Engineer: The target is an ACB domain-containing protein from leotiomyceta: MVAQSAEFTKATEESKKLKSKPNNDQLLKLYALYKIGTGEDFSKATAPGMFDMTGKAKYNAWKAEVEKGTKPEDAQKEYVKFVEELKSSLGFNA

The starting minibinder, our first template, is: PNQSAVLERVKNLLEELEELLEEGDEENDEIIEEILRELFELLLYLSVFLEGEEEENIEAYEEYDKLYEKFMEKQYKRKYKNQ

Predicted starting complex, target first:
């Protein structure tokens, strides 16, 4: 079990308040960092079905971040940083 | 964006996609591909942020998957019919 920092928790709430919709790469980055940041175990992930296209994208993004060796604490910090960048580029509804 | 607005857009696009696939015209392939790309973006957004309303989302994902498969099967058949 991985403790979530206050900054990470705040960032997960703020990511839902962006004025513009993130593009696919941005969404997948948020997803992968969130899965690792919350301590989800990729070795127990269920592979998506053949035609589950969004599930494939999510699975592959999570897998790639795991293969980089990203640790939960670092994923939380990267998530916070990335949400601040998205607030600047996409706008934010405080 | 509002989840209800996103899901309504998804349902409208799925309906349009199904109509275009029933027509079967190759002229529609570019429009179909555009619709499939928009649907993917919207459904990915729903799946990343909006997990709490899974029933309606699940139906939309399943319909998208079915219609995507239908389009891919048509493209495959056209490719091998011309061989």
């Amino acid at each position: 079990m991985v403790a979530q920092s206050a900054e990470f928790t705040k960032a997960t709430e703020e990511s839902k308040k962006l004025k513009s919709k993130p593009n696919n790469d941005q969404l997948l980055k948020l997803y992968a960092l969130y899965k690792i940041g919350t301590g989800e175990d990729f070795s127990k992930a269920t592979a998506p079905g053949m035609f589950d296209m969004t599930g494939k994208a999510k699975y592959n993004a999570w897998k790639a971040e795991v293969e980089k060796g990203t640790k939960p604490e670092d994923a939380q910090k990267e998530y916070v940083k990335f949400v601040e960048e998205l607030k600047s580029s996409l706008g934010f509804n405080a | 964006p509002n989840q209800s607005a996103v899901l309504e857009r998804v349902k409208n696009l799925l309906e349009e996609l199904e109509e275009l696939l029933e027509e079967g015209d190759e002229e529609n392939d570019e429009i179909i591909e555009e619709i499939l790309r928009e649907l993917f973006e919207l459904l990915l957004y729903l799946s990343v942020f909006l997990e709490g309303e899974e029933e309606e989302n699940i139906e939309a994902y399943e319909e998208y998957d079915k219609l995507y498969e239908k389009f891919m099967e048509k493209q495959y058949k056209r490719k091998y019919k011309n061989q």

Analyst: Every structure and binding outcome here is computed, and nothing has been measured.

Engineer: The first mutant combines Glu41→Asn and Leu44→Phe on the binder's second helix. Glu41 only grazes the target, while Leu44 sits against its Asn24, Leu27, Leu28, Thr54 and Lys58. Where does this land relative to the template?

Analyst: Far below it, with no reliable bound arrangement predicted. A phenyl ring may be too bulky for that site, though the substitutions aren't separated.

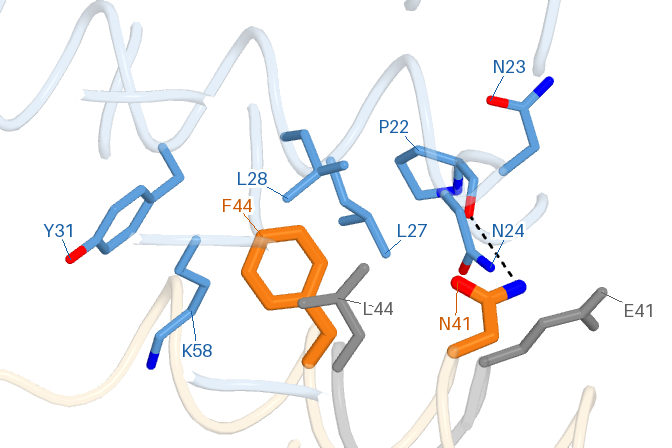
Leu44→Phe and Glu41→Asn near target Asn24, Leu27, Leu28 and Lys58, with old side chains gray, new ones orange and target residues blue. Dashes in these pictures mark polar contacts in a single prediction; some don't hold up in repeat predictions, and the text doesn't count them.

Engineer: Val6, in the first helix, has no consistent target contact. Is Val6→Met worth synthesizing for tighter binding?

Analyst: Likely so; predicted binding improves, and this becomes the template. Met6 reaches target Lys21, plausibly lying along the lysine's hydrocarbon stem. That seems to outweigh losing Phe40's contact with target Ala57 and Val48's with target Leu27.

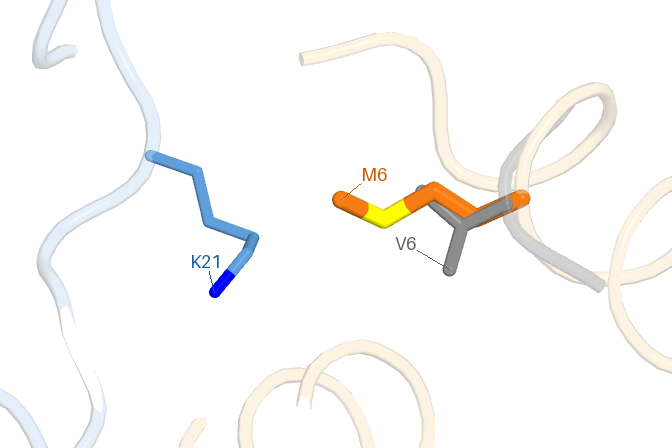
Val6→Met beside target Lys21.

Engineer: How does Leu44→Ile fare, back among the target's Asn24, Leu27, Leu28, Thr54 and Lys58?

Analyst: Far worse in the prediction. Ile44 keeps Leu27, Leu28 and Thr54 but loses Asn24 and Lys58. Isoleucine is equally greasy but branches nearer the backbone, so shape appears to matter.

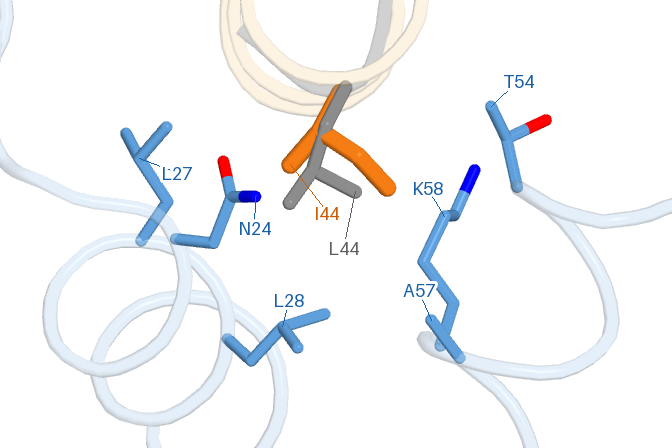
Leu44→Ile among target Asn24, Leu27, Leu28, Thr54 and Lys58.

Engineer: Glu69, in the third helix, rests on target Phe51. Would I regret ordering Glu69→Tyr?

Analyst: Not really; expected binding is about the same, so the template stays. Tyr69 also touches Phe51, and pairing aromatic rings brings no evident gain.

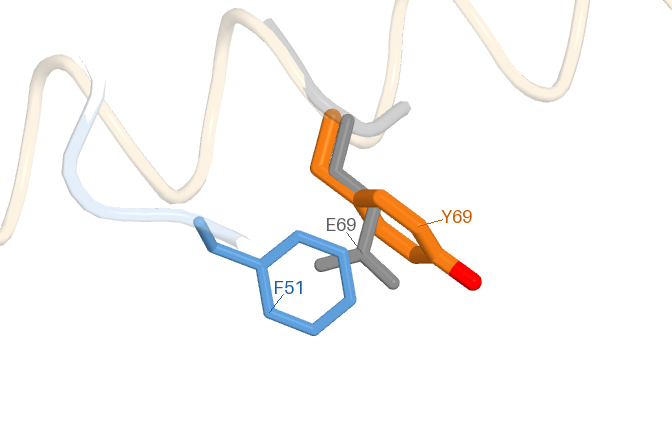
Glu69→Tyr beside target Phe51.

Engineer: Phe49, in the second helix, covers target Ser15, Lys16, Leu27 and Leu30. Where does Phe49→Met land?

Analyst: On par, as modelled, and it isn't kept. Met49 loses Lys16 but holds the others, while target Lys58 gains a hydrogen bond from Ser47 and contact with Val48. A flexible hydrophobic chain can apparently replace the ring.

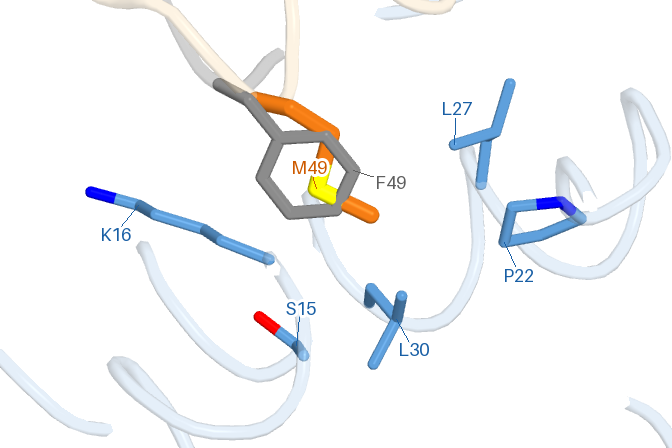
Phe49→Met near target Ser15, Lys16, Leu27 and Leu30.

Engineer: The binder's loop residue Glu51 forms a salt bridge with target Lys58, and Glu69 touches target Phe51. Is Glu51→Trp with Glu69→Asp worth making?

Analyst: No, it is predicted to bind worse. Trp51 lies against target Tyr34, and Asp69 still meets Phe51. Losing the charge pair is a plausible cause, but neither substitution appears alone.

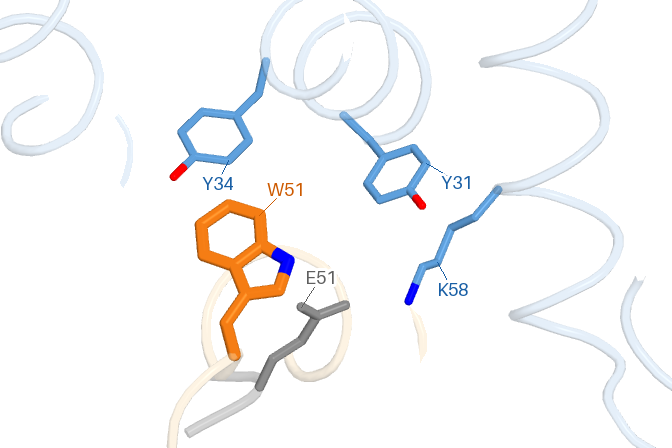
Glu51→Trp near target Tyr31, Tyr34 and Lys58.

Engineer: How does Leu44→Ser fare, replacing the leucine that spans target Leu27, Leu28 and their neighbors?

Analyst: Far worse, with no convincing complex predicted. Small, polar serine presumably leaves those hydrophobic side chains uncovered.

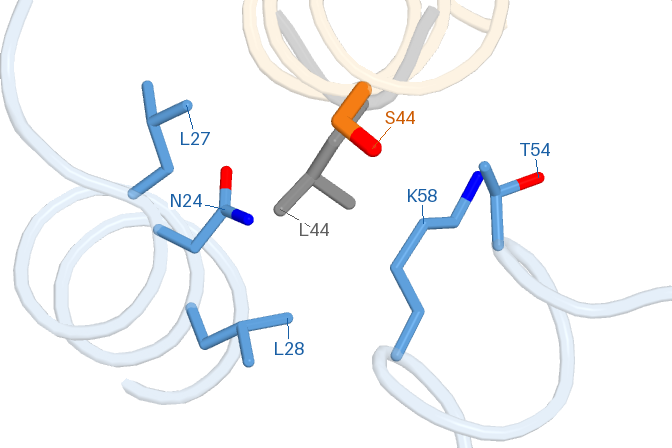
Leu44→Ser with target Asn24, Leu27, Leu28, Thr54 and Lys58.

Engineer: Phe40, in the second helix, contacts target Asn24, Met53 and Thr54, and Glu69 contacts target Phe51. Would I regret Phe40→Ser with Glu69→Leu?

Analyst: Probably; computed binding gets far worse. Ser40 just brushes Thr54, whereas Leu69 keeps Phe51. The missing ring is the likelier culprit, although the pairing leaves that unproven.

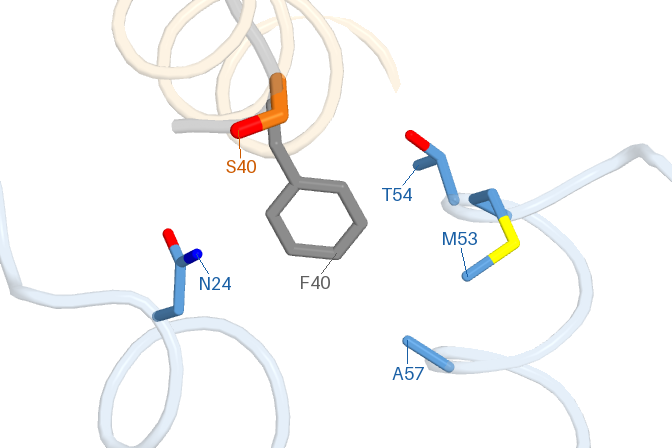
Phe40→Ser near target Asn24, Met53, Thr54 and Ala57.

Engineer: Ser47, in the second helix, leans on target Lys58. Where does Ser47→Thr land?

Analyst: About level in the prediction, so serine stays. Thr47 touches Lys58 and hydrogen-bonds to it, but an exposed bond competes with water and may be worth little.

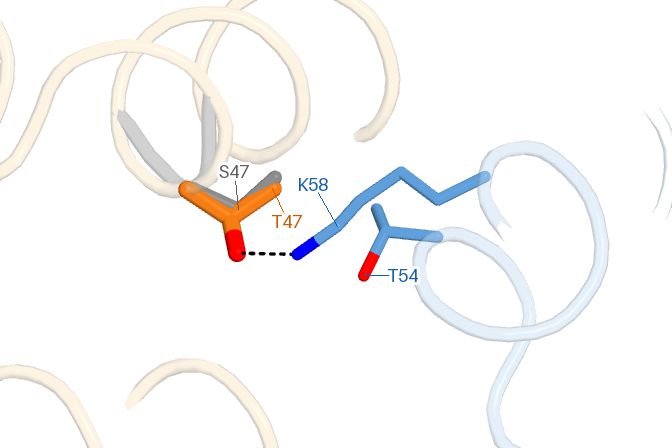
Ser47→Thr near target Thr54 and Lys58.

Engineer: Pro1, at the binder's tip, touches target Lys21, and Tyr68, in the third helix, touches target Met53. Is Pro1→Trp with Tyr68→Trp worth synthesizing?

Analyst: No, expected binding is weaker. Trp1 keeps Lys21, and Trp68 reaches both Phe51 and Met53. The contacts don't explain the decline or show which tryptophan is responsible.

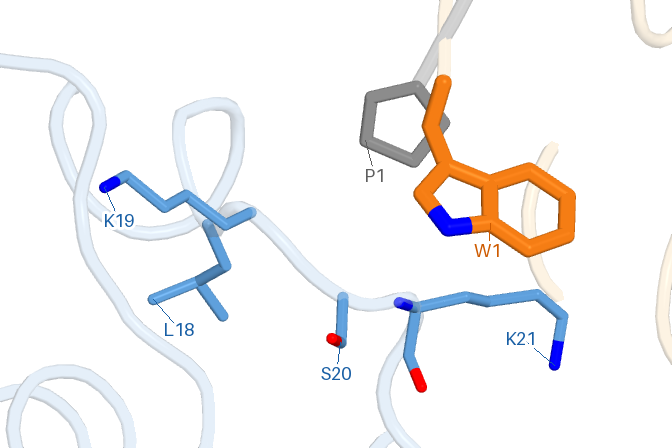
Pro1→Trp beside the target loop from Leu18 to Lys21.

Engineer: Asn57 and Lys77, in the binder's third helix, make no lasting target contact. How does Asn57→Phe with Lys77→Arg fare?

Analyst: Better, by prediction, and both enter the template alongside Met6. Neither new residue settles against the target. Elsewhere, Ser47 hydrogen-bonds to target Lys58, Tyr61 gains packing and a hydrogen bond with target Asp52, and Tyr64 leaves target Met53. The helix may sit differently, but neither substitution can take individual credit.

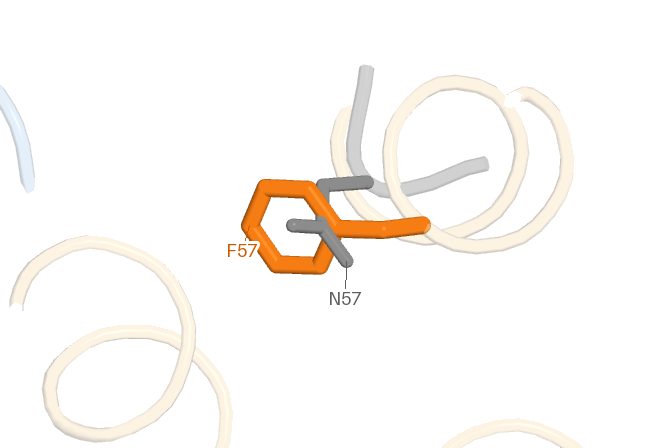
Asn57→Phe, with no target residue close enough to draw.

Engineer: Tyr68 now lies against target Phe51 and Met53, while Tyr76, further along, has no regular target partner. Would I regret Tyr68→Phe with Tyr76→Glu?

Analyst: Not really; modelled binding hardly changes, and the template stands. Phe68 keeps both contacts, Glu76 finds no steady one, and Tyr61 picks up target Thr54. Tyr68's hydroxyl looks dispensable.

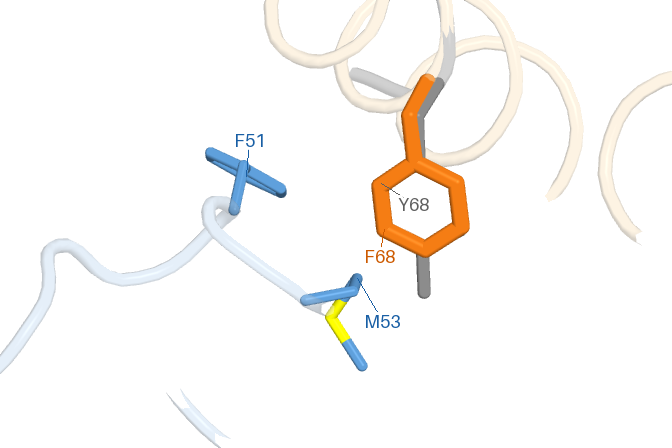
Tyr68→Phe against target Phe51 and Met53.

Engineer: Leu44 still nestles among target Asn24, Leu27, Leu28, Thr54 and Lys58. Where does Leu44→Arg land?

Analyst: Far below the template, with no dependable binding mode predicted. Arginine would probably bury a long, charged side chain against leucines, close to the positive Lys58.

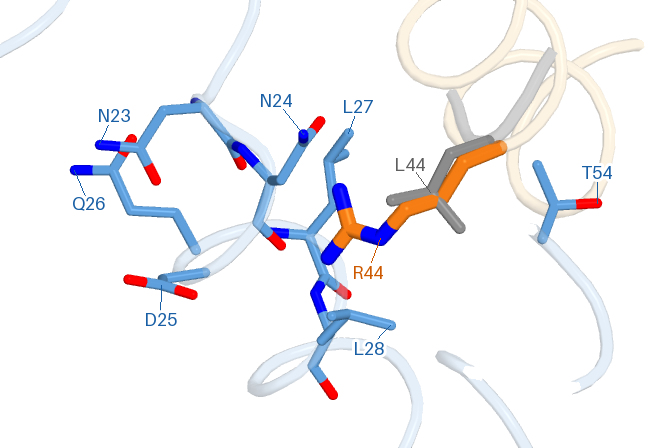
Leu44→Arg laid onto the earlier design's pose, near target Asn24, Leu27, Leu28 and Thr54.

Engineer: In this template, Ser47 already hydrogen-bonds to target Lys58. Is Ser47→Thr worth making here?

Analyst: Probably not; predicted binding looks unchanged, so it isn't adopted. Thr47 retains the bond and adds packing against Lys58, but its extra methyl seems to contribute little.

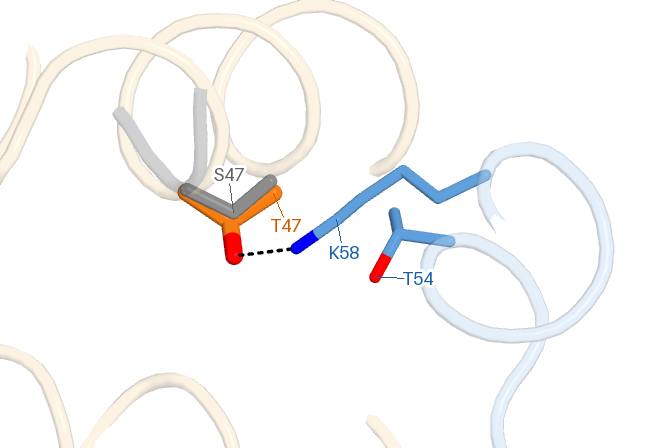
Ser47→Thr in the updated template, near target Thr54 and Lys58.

Engineer: Lys79, near the binder's end, has no stable target contact. How does Lys79→Arg fare?

Analyst: About equally in the prediction, and lysine stays. Arg79 preserves the charge and doesn't engage the target either, so the interface probably sees little difference.

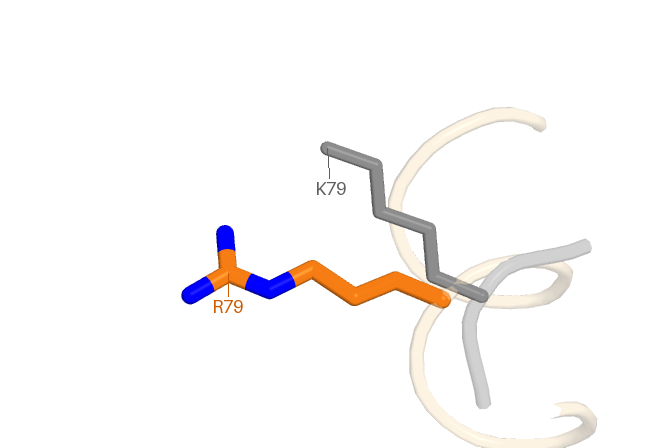
Lys79→Arg, with no target residue near enough to show.

Engineer: Met6 touches target Lys21, and Tyr68 touches target Phe51 and Met53. Would I regret Met6→Gly with Tyr68→Thr?

Analyst: Probably; expected binding falls sharply. Gly6 loses Lys21, and Pro1 lets go of target Ser20 and Lys21. Thr68 keeps only Met53, which Met72 now also touches. Both patches lose packing, and glycine may loosen the first helix, so the blame can't be apportioned.

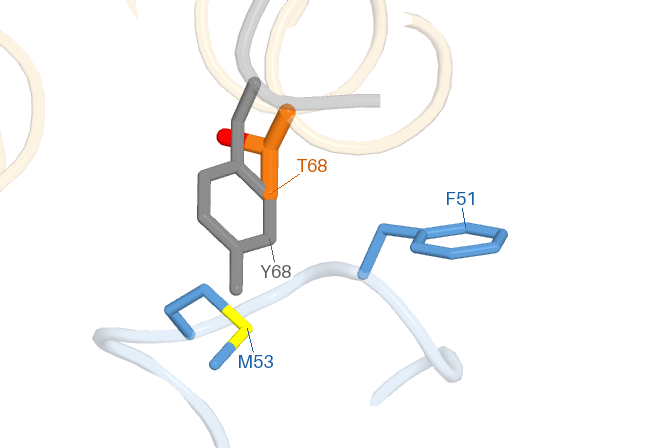
Tyr68→Thr near target Phe51 and Met53.

Engineer: Which design comes out best overall?

Analyst: The template carrying Val6→Met, Asn57→Phe and Lys77→Arg, predicted to bind far better than the start, with a confidently modelled interface: PNQSAMLERVKNLLEELEELLEEGDEENDEIIEEILRELFELLLYLSVFLEGEEEEFIEAYEEYDKLYEKFMEKQYRRKYKNQ

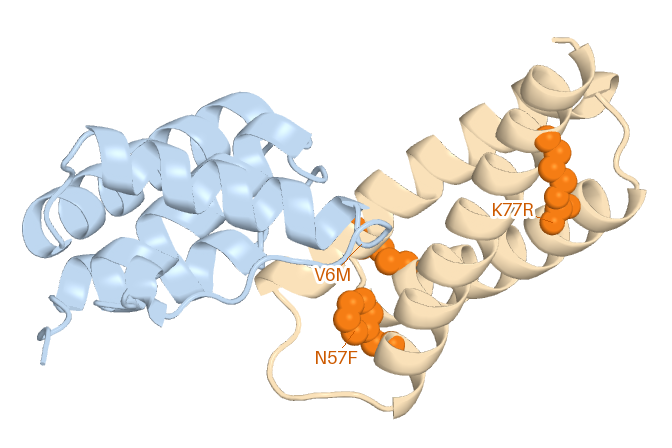
The final complex, with the target pale blue, the binder pale orange and side chains that differ from the start as orange spheres.

Engineer: So what does this target want from a binder?

Analyst: The predictions favor a hydrophobic second-helix face, centered on Leu44 against target Leu27 and Leu28. Phe40 covers target Met53 and Thr54, Tyr45 meets Lys21, Pro22 and Leu27, and Val48 meets Tyr31, though the last two binder positions go unvaried. Position 49 accepts phenylalanine or methionine.

Around that core, they favor methionine at 6 to reach target Lys21, and tyrosine or phenylalanine at 68 against target Phe51 and Met53. Serine or threonine at 47 suits target Lys58. Glu51 offers a salt bridge, finally modelled with target Lys16, and Tyr61 hydrogen-bonds to target Asp52, Thr54 and the Gly55 backbone. Phe57 and Arg77 are favored as a pair, apparently acting indirectly.

Above all, the predictions argue against replacing Leu44, even with isoleucine. With less certainty, since these substitutions come in pairs, they also discourage shrinking positions 6, 40 or 68, giving up the charge at 51, and putting tryptophans at both 1 and 68.